Mutating an antibody Fv against a DUF5915 domain-containing protein

The target, a DUF5915 domain-containing protein from Actinomycetes: MASEAGATLALDLDLTPELRRAGLARDAIRLIQETRKNSGLEATDRIRLRYQPHREEAARALVEHRTLVADEVLATDCAEGTPTWPDAESFTDEPLGLTFGSAAHEVLAPGPERAPG

The starting Fv, with heavy and light chains each numbered sequentially: VH: EVQLQESGPSLVKPSQTLSLTCSVTGDSVTNDFWSWIRKFPGNKLEYMGYIDDDGNTYYHPSLKSRISITRDTSKNQYYLQLNSVTTEDTATYYCASSLGDVWGAGTTVTVSS VL: DIVLTQSPATLSVTPGDSVSLSCRASQSLDGDLHWYQQKSHESPRLLIKYVDALASGIPSRFSGSGSGTDFTLSINSVETEDFGMYFCQQTNKDPRTFGGGTKLEIK

In silico complex, binder last:
């Protein structure tokens, strides 16, 4: 049976650094989508997002793919940094080396003052 | 907003241990990788090492035998210890986030007898 | 260790000039090249990360380019606040290293 040989050859090729970073970006999207779902957001709800890479490969992946990540998770404000919103939910994925925090875009306090950020 | 501030002695005698503290505000010391960098007279920068979010460390090989980076999560601080200093360790020492987007103001340490 | 060679050592310009600063690596980098500014009596400030990504809060007159061993920081229309030291840094291989710097000064 030769199917193993053909499939193994394709799978045994080393991923390029660019392909690995694209994979890291897809993993980040999946984790953020899970967080959206677990927070009860609708599929069309928008979020604000902050992320903190803890490994260089994750940092570079997010630089390369920030627009894709923001578009796929409907982030209207997506940047590297610490989330300062009081309703932010934070999640760390150690294998990916990434912490992110997100809050629903529509969190508007009916208070007298806006907090920075 | 994350802020870093170095503290410690400005003068250390040769053969002694240099000990510096970095105080972190606006983030937990366990939420990022934190580094020590020094600038020698003559504008030469050296990356000394970092402590990661699990408490594991990386050290520059030339310093490995005499450097230690540790943290105290209850005080939200991390530390540099450099043993057996010589006049060649005279520098401005910075704490910084490992990816370099946040730096302390720096502290100048002179090693002199 | 990867050696980063910056040139020129000093660059004298008039505000409004456009300039380019060079960083050359002793071996090829996989995009892990960053640029810092340091003014007198201040700490370094990250300008550009990963060759060409502008750091948060950095004016768009700064830009980065390059690949392999040759990298450039460009400043379009230098402003008086831009004078100071500029360092490149690589994080491609341990130990992480900095270039020797370029001093940007007023002519």

All structures and binding effects here are inferred by computation, not observed in experiments.

What does heavy S98T do to the starting design, which is the first template? The serine, in CDR-H3, only grazes target E56. The predicted effect is negative, and the template stays. The mutant cannot be placed reliably on the target, so any crowding by the extra methyl group is conjecture.

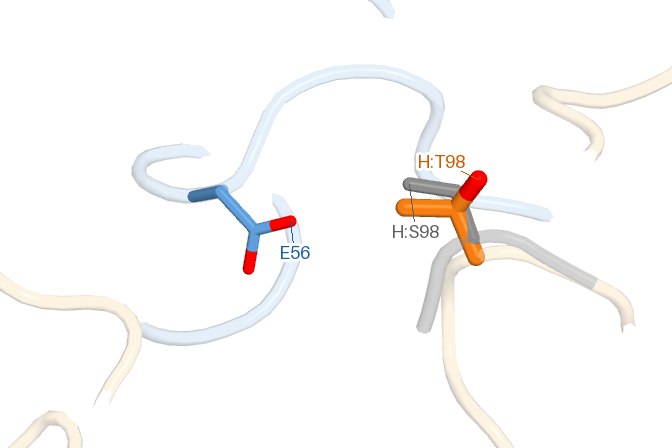
Heavy S98T overlaid on the template's pose near target E56, with the old side chain gray, the new one orange and target residues blue. The close-ups each come from a single predicted structure, whose polar contacts are dashed; the discussion ignores those that don't recur across predictions.

Can leucine replace the ring in heavy F33L? This CDR-H1 phenylalanine rests against target H54. The mutant is strongly disfavored by the calculation. No dependable pose emerges, but a flat ring may offer a surface that branched leucine cannot match.

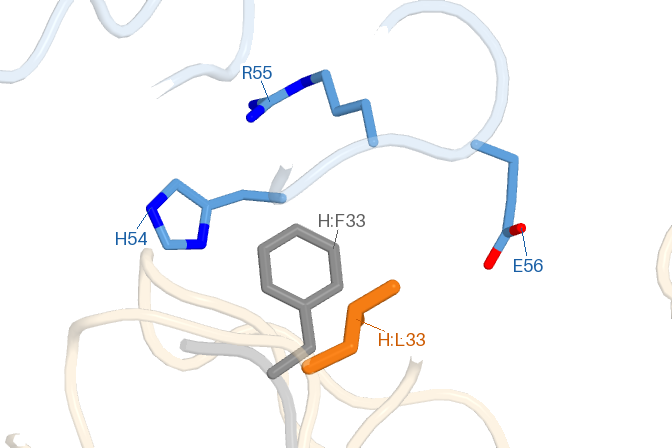
Heavy F33L overlaid on the template's pose, with target H54, R55 and E56.

What happens when light G31I adds a side chain to CDR-L1? The glycine makes only slight contact with target R60. This mutant is predicted to bind much more tightly and becomes the template. The isoleucine lies against target R60 and E64, and the pose shifts: light D52 forms a salt bridge with target R66 and light A53 meets target V63, while heavy L99 leaves target A59. Nonpolar bulk probably fills space along this helix that glycine leaves empty.

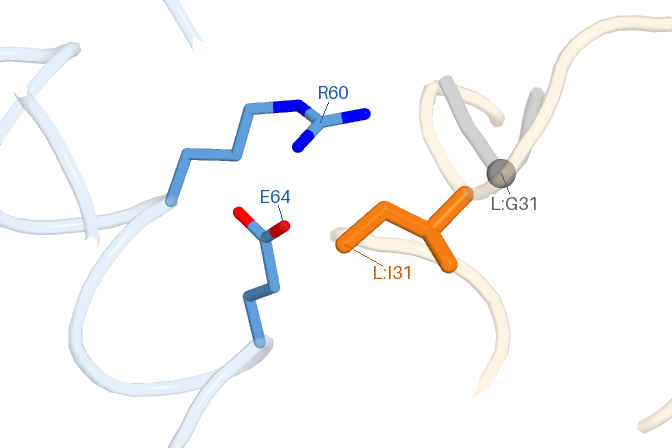
Light G31I with target R60 and E64, the old binder overlaid on the mutant's pose.

How does heavy N31R fare? The asparagine, in CDR-H1, now just brushes target H54 and R55. The predicted effect is positive, and the mutation joins the template. Arginine leans on target H54 and makes a salt bridge with target E94, while heavy L99 also gains contact with that histidine. Length and positive charge together seem to let one residue serve both target loops.

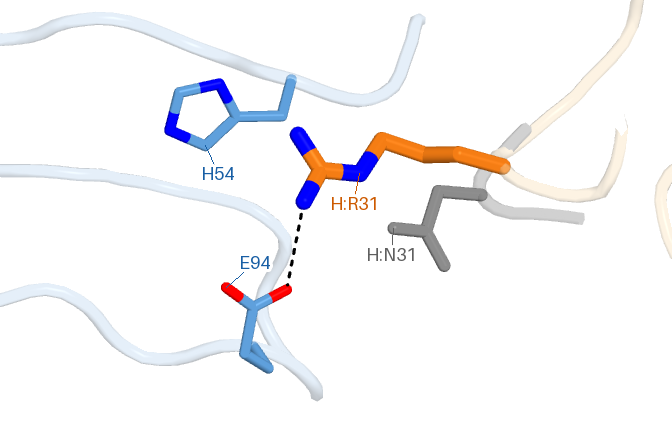
Heavy N31R with target H54 and E94.

What follows from light Y50I? This CDR-L2 tyrosine covers target A59, R60 and V63. The mutant is a far poorer predicted binder. Isoleucine keeps only V63, light D30 loses its salt bridge to target R60, and heavy R31 comes away from target H54. The broad ring probably spans the helix and helps position R60.

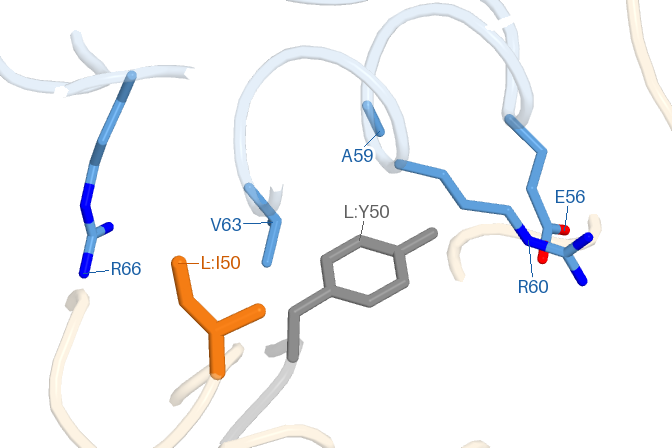
Light Y50I with target E56, A59, R60, V63 and R66.

What about heavy R31K together with light L54F and S56K? The arginine engages target H54 and E94; in CDR-L2, the leucine skims target E80 and the serine skims E80 and G81. The calculation disfavors the combination. Heavy K31 merely brushes target R55, both new light residues remain marginal, and heavy D32 loses its hydrogen bond to the backbone of target E56. Losing arginine's contacts is a plausible cause, though the mutations are not tested separately.

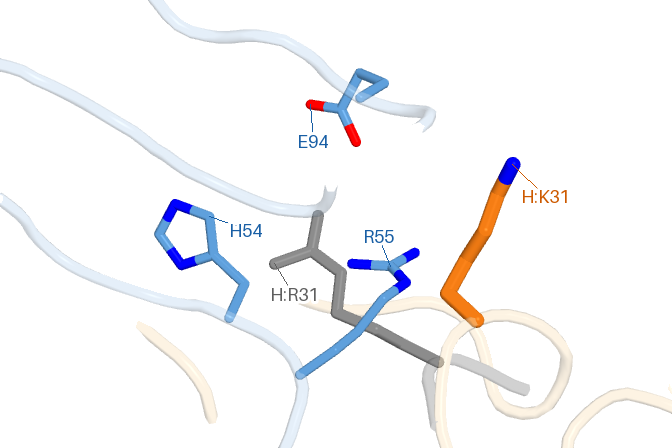
Heavy R31K with target H54, R55 and E94.

How do heavy R31S, light D30W and light D52T work out together? The old residues form salt bridges with target E94, R60 and R66, respectively. The predicted effect is strongly negative. No reliable pose is found. Each mutation removes a charge that complements the target, which may explain the result without singling out any one.

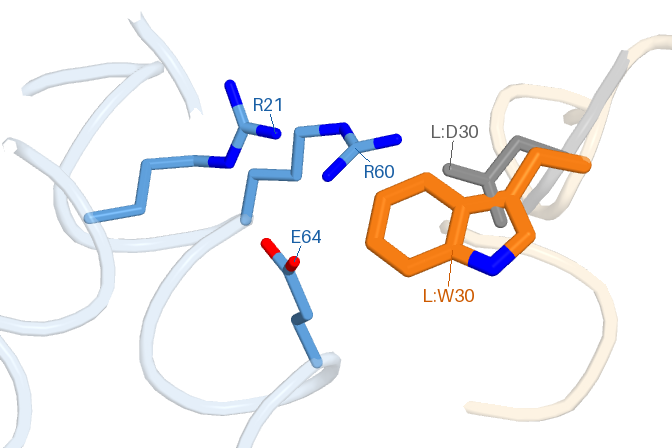
Light D30W overlaid on the template's pose, with target R21, R60 and E64.

Does heavy D27V matter? This CDR-H1 aspartate has no stable contact with the target. The mutant is predicted to bind more weakly. Valine makes no stable contact either, so the interface offers no explanation.

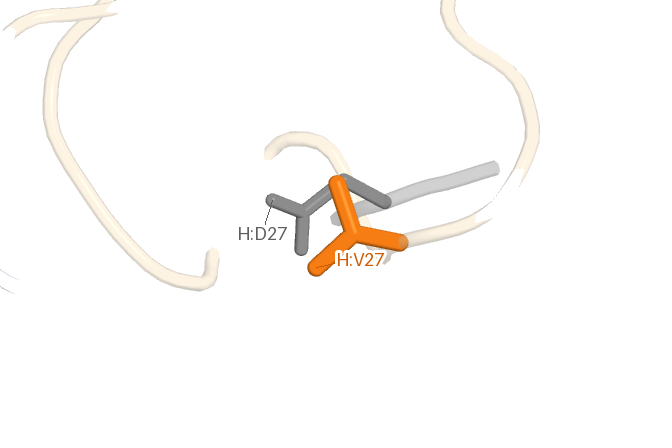
Heavy D27V, with no target residue close enough to be drawn.

And heavy D53S, in CDR-H2? This aspartate likewise has no consistent partner on the target. The mutant is a poorer predicted binder. Serine finds no partner, and heavy D32 loses both its contact with target R55 and its hydrogen bond to the backbone of target E56. The aspartate may help keep this basic stretch of the target in place.

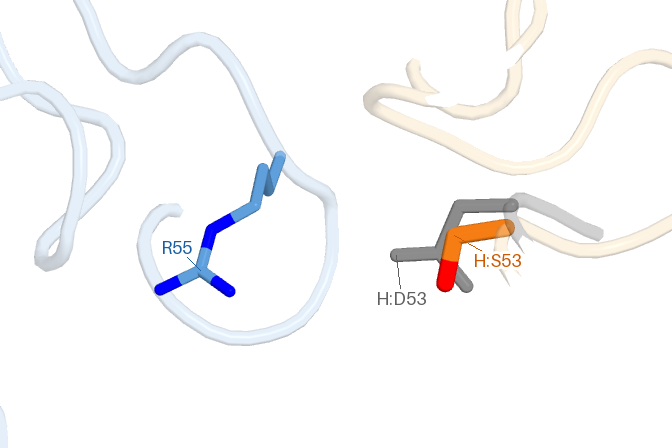
Heavy D53S with target R55.

What comes of combining heavy D32H, light Y50F and light R96G? The aspartate touches target R55 and hydrogen-bonds to the E56 backbone, the tyrosine covers target A59, R60 and V63, and the CDR-L3 arginine pairs with target E56. Binding is predicted to be much weaker. Phenylalanine keeps the tyrosine's contacts, but histidine sits against target H54 instead and glycine reaches nothing. Like charges also come close: light D32 to target E56, and heavy D101 to target E80. Leaving E56 without its partners is a likely cost, though no mutation is isolated.

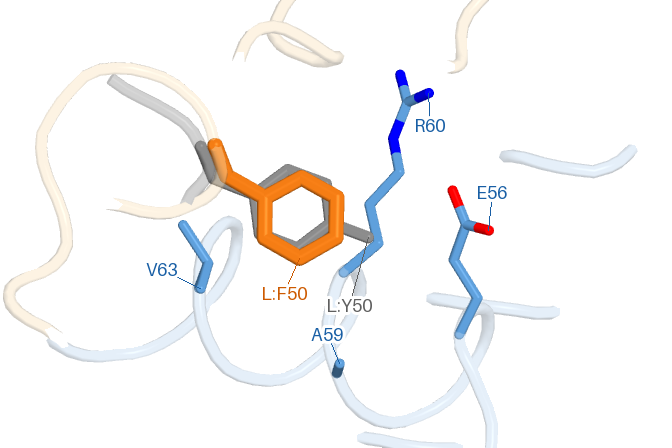
Light Y50F with target E56, A59, R60 and V63.

What is the effect of light I31K, L54R and S56I? The isoleucine lies against target R60 and E64, while the leucine and serine sit loosely near target E80. The calculation strongly disfavors this mutant. Light K31 contacts target V63 instead, light R54 has no steady partner, light I56 grazes target Q52, and light D52 loses its salt bridge to target R66. Lost isoleucine packing may contribute, as may added positive charge near the target's arginines.

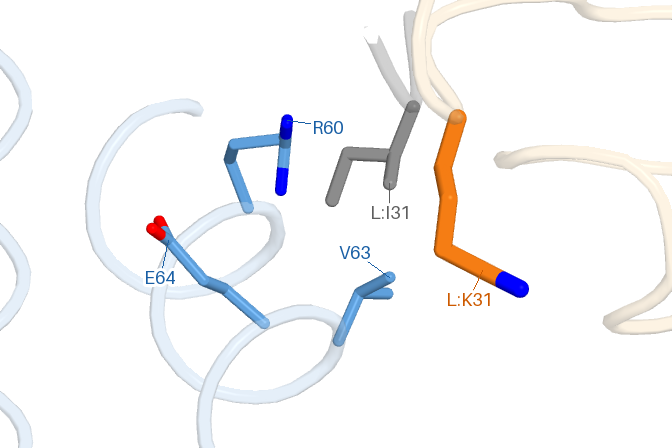
Light I31K with target R60, V63 and E64.

How does a mutant with heavy Y58I, heavy L99V and light K49R compare? The CDR-H2 tyrosine has no lasting target contact, the CDR-H3 leucine rests on target H54 and E56, and the framework lysine lies against target E80 in a salt bridge. It is a better predicted binder, and all three mutations enter the template. Heavy I58 still makes no steady contact, heavy V99 fits against target H54 and R55, and light R49 keeps the bridge. Light S56 also gains a backbone hydrogen bond to target E80. A closer fit around H54 or E80 could be responsible, but the credit cannot be divided.

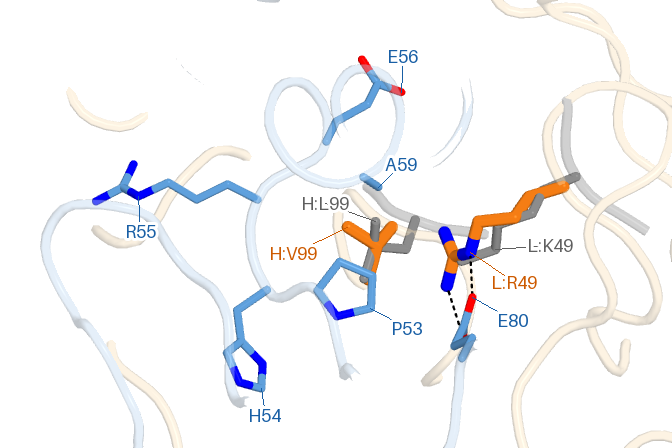
Heavy L99V and light K49R with target P53, H54, R55, E56, A59 and E80.

Is one positive charge like another in light R96K? The arginine forms a salt bridge with target E56. The predicted effect is negative. Lysine keeps the bridge, yet heavy R31 slips off target H54, and heavy D32 trades its hold on target R55 and the E56 backbone for contact with H54. Arginine's reach and broad charged tip may hold E56 in a position that better suits CDR-H1.

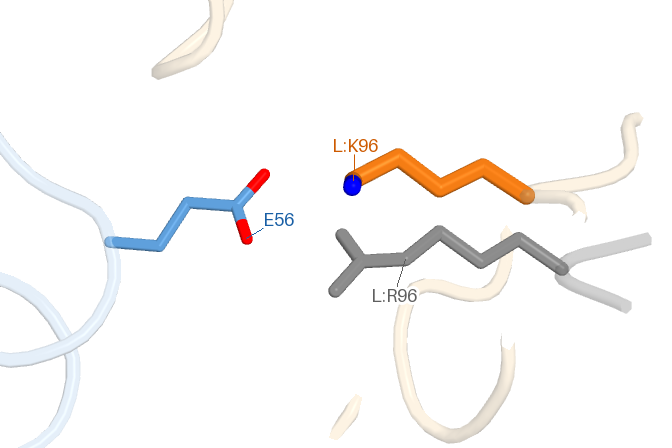
Light R96K with target E56.

What does another arginine in CDR-L3 do, through light T91R? The threonine is only lightly in contact with target E56. The mutant is predicted to bind far more weakly. The arginine also just grazes E56. Heavy S98 gains a hydrogen bond to that glutamate, but light D32 and D52 lose their salt bridges to target R60 and R66, and light S56 loses its hydrogen bond to target E80. The added bulk probably disturbs how the light chain sits.

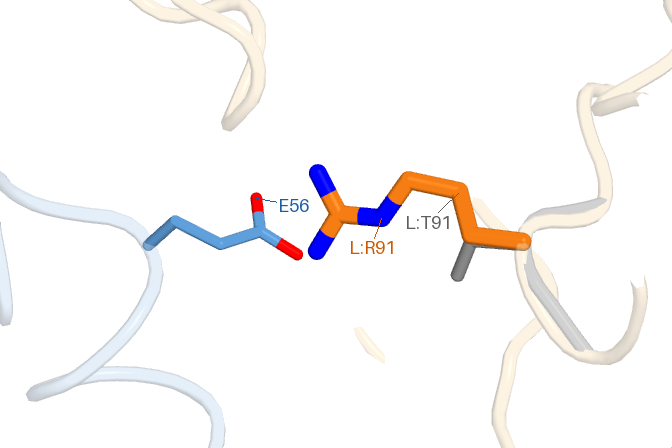
Light T91R with target E56, the old binder overlaid on the mutant's pose.

What does a neutral polar side chain bring in light I31Q? The isoleucine sits against target R60 and E64. This is a much poorer predicted binder. Glutamine touches target V63 instead, and heavy R31 and D32 lose contacts along target H54 to E56. As with lysine here, a flexible polar chain seems unable to reproduce isoleucine's compact fit.

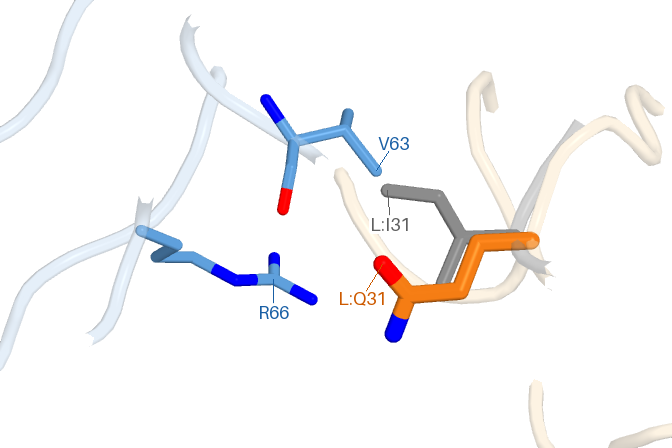
Light I31Q with target V63 and R66, the old binder overlaid on the mutant's pose.

Where does light R96N lead? It replaces the arginine paired with target E56. The calculation disfavors it heavily. Asparagine makes no stable contact, and although light Y50 picks up a hydrogen bond to target E56, CDR-H1 rearranges as it does with lysine. Taken together, the variants suggest that charge matters most here, with arginine's shape adding to it.

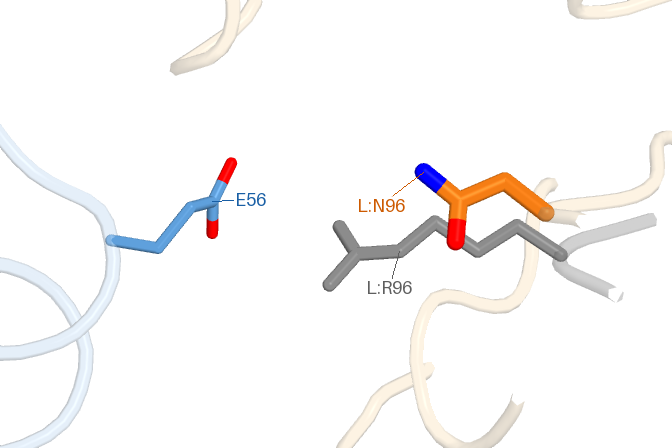
Light R96N with target E56.

How does heavy F33Q turn out? In the current template, the ring rests on target E56. Predicted binding is weaker. Glutamine hardly reaches E56. Heavy R31 moves against target E94 and off H54, and heavy D32 lets go of target R55 and the E56 backbone. With leucine also disfavored earlier, the aromatic shape appears to matter beyond hydrophobicity alone.

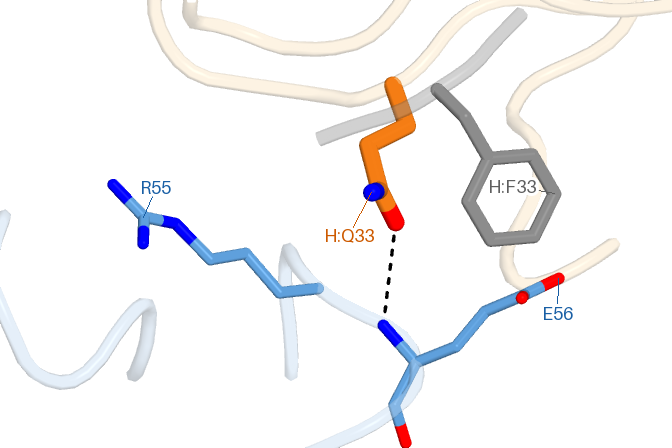
Heavy F33Q with target R55 and E56.

What about a negative charge, with light I31D? The isoleucine's neighbors are target R60 and E64, one basic and one acidic. The predicted effect is large and negative. Aspartate holds neither, and the pose shifts. Heavy D27 takes over from heavy D53 in pairing with target R55, and heavy F33 meets target E57. Heavy R31 loses target H54 and E94 and ends up near the like charge of R55. Missing nonpolar packing is again a likely cause, perhaps worsened by repulsion from E64.

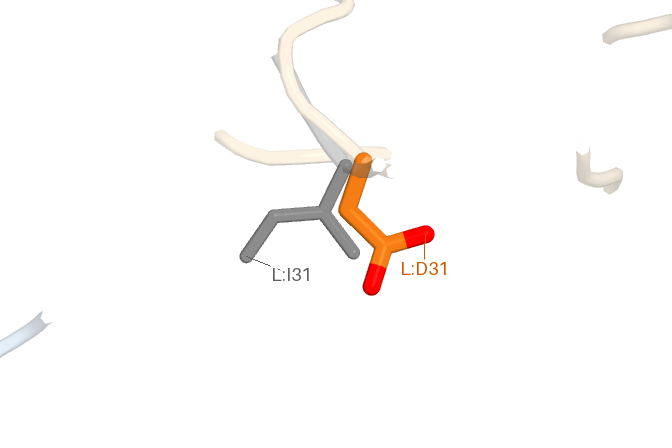
Light I31D, the old binder overlaid on the mutant's pose, with no target residue close enough to be drawn.

The best design overall carries heavy N31R, Y58I and L99V with light G31I and K49R. It is predicted to bind much more tightly than the start, and its interface is modelled with confidence.

Its sequence: VH: EVQLQESGPSLVKPSQTLSLTCSVTGDSVTRDFWSWIRKFPGNKLEYMGYIDDDGNTIYHPSLKSRISITRDTSKNQYYLQLNSVTTEDTATYYCASSVGDVWGAGTTVTVSS VL: DIVLTQSPATLSVTPGDSVSLSCRASQSLDIDLHWYQQKSHESPRLLIRYVDALASGIPSRFSGSGSGTDFTLSINSVETEDFGMYFCQQTNKDPRTFGGGTKLEIK

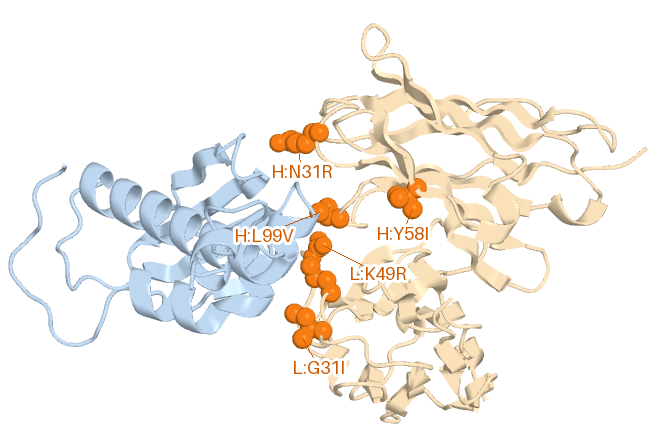
The final complex, with the target pale blue, the binder pale orange and side chains that differ from the start as orange spheres.

What does this target want from a binder? Along its helix from A59 to R66, the predictions favor a compact nonpolar side chain at light 31, isoleucine being the best tried, and an aromatic ring at light 50. Around these, light D30 and D32 pair with target R60, and light D52 with target R66.

At target H54 to E56, they favor arginine at light 96 to pair with E56, phenylalanine at heavy 33, and arginine at heavy 31, which also reaches target E94. Heavy D32 holds the E56 backbone, heavy D53 pairs with target R55 in the final model, and heavy V99 supplies nonpolar contact. Target E80 is met by a basic residue at light 49 and the backbone of light S56.

The predictions argue against polar or charged residues at light 31, removing the rings at heavy 33 or light 50, and arginine at light 91. Even modest changes, such as heavy S98T and light R96K, carry a predicted cost, as does replacing heavy D27, which has no steady contact with the target.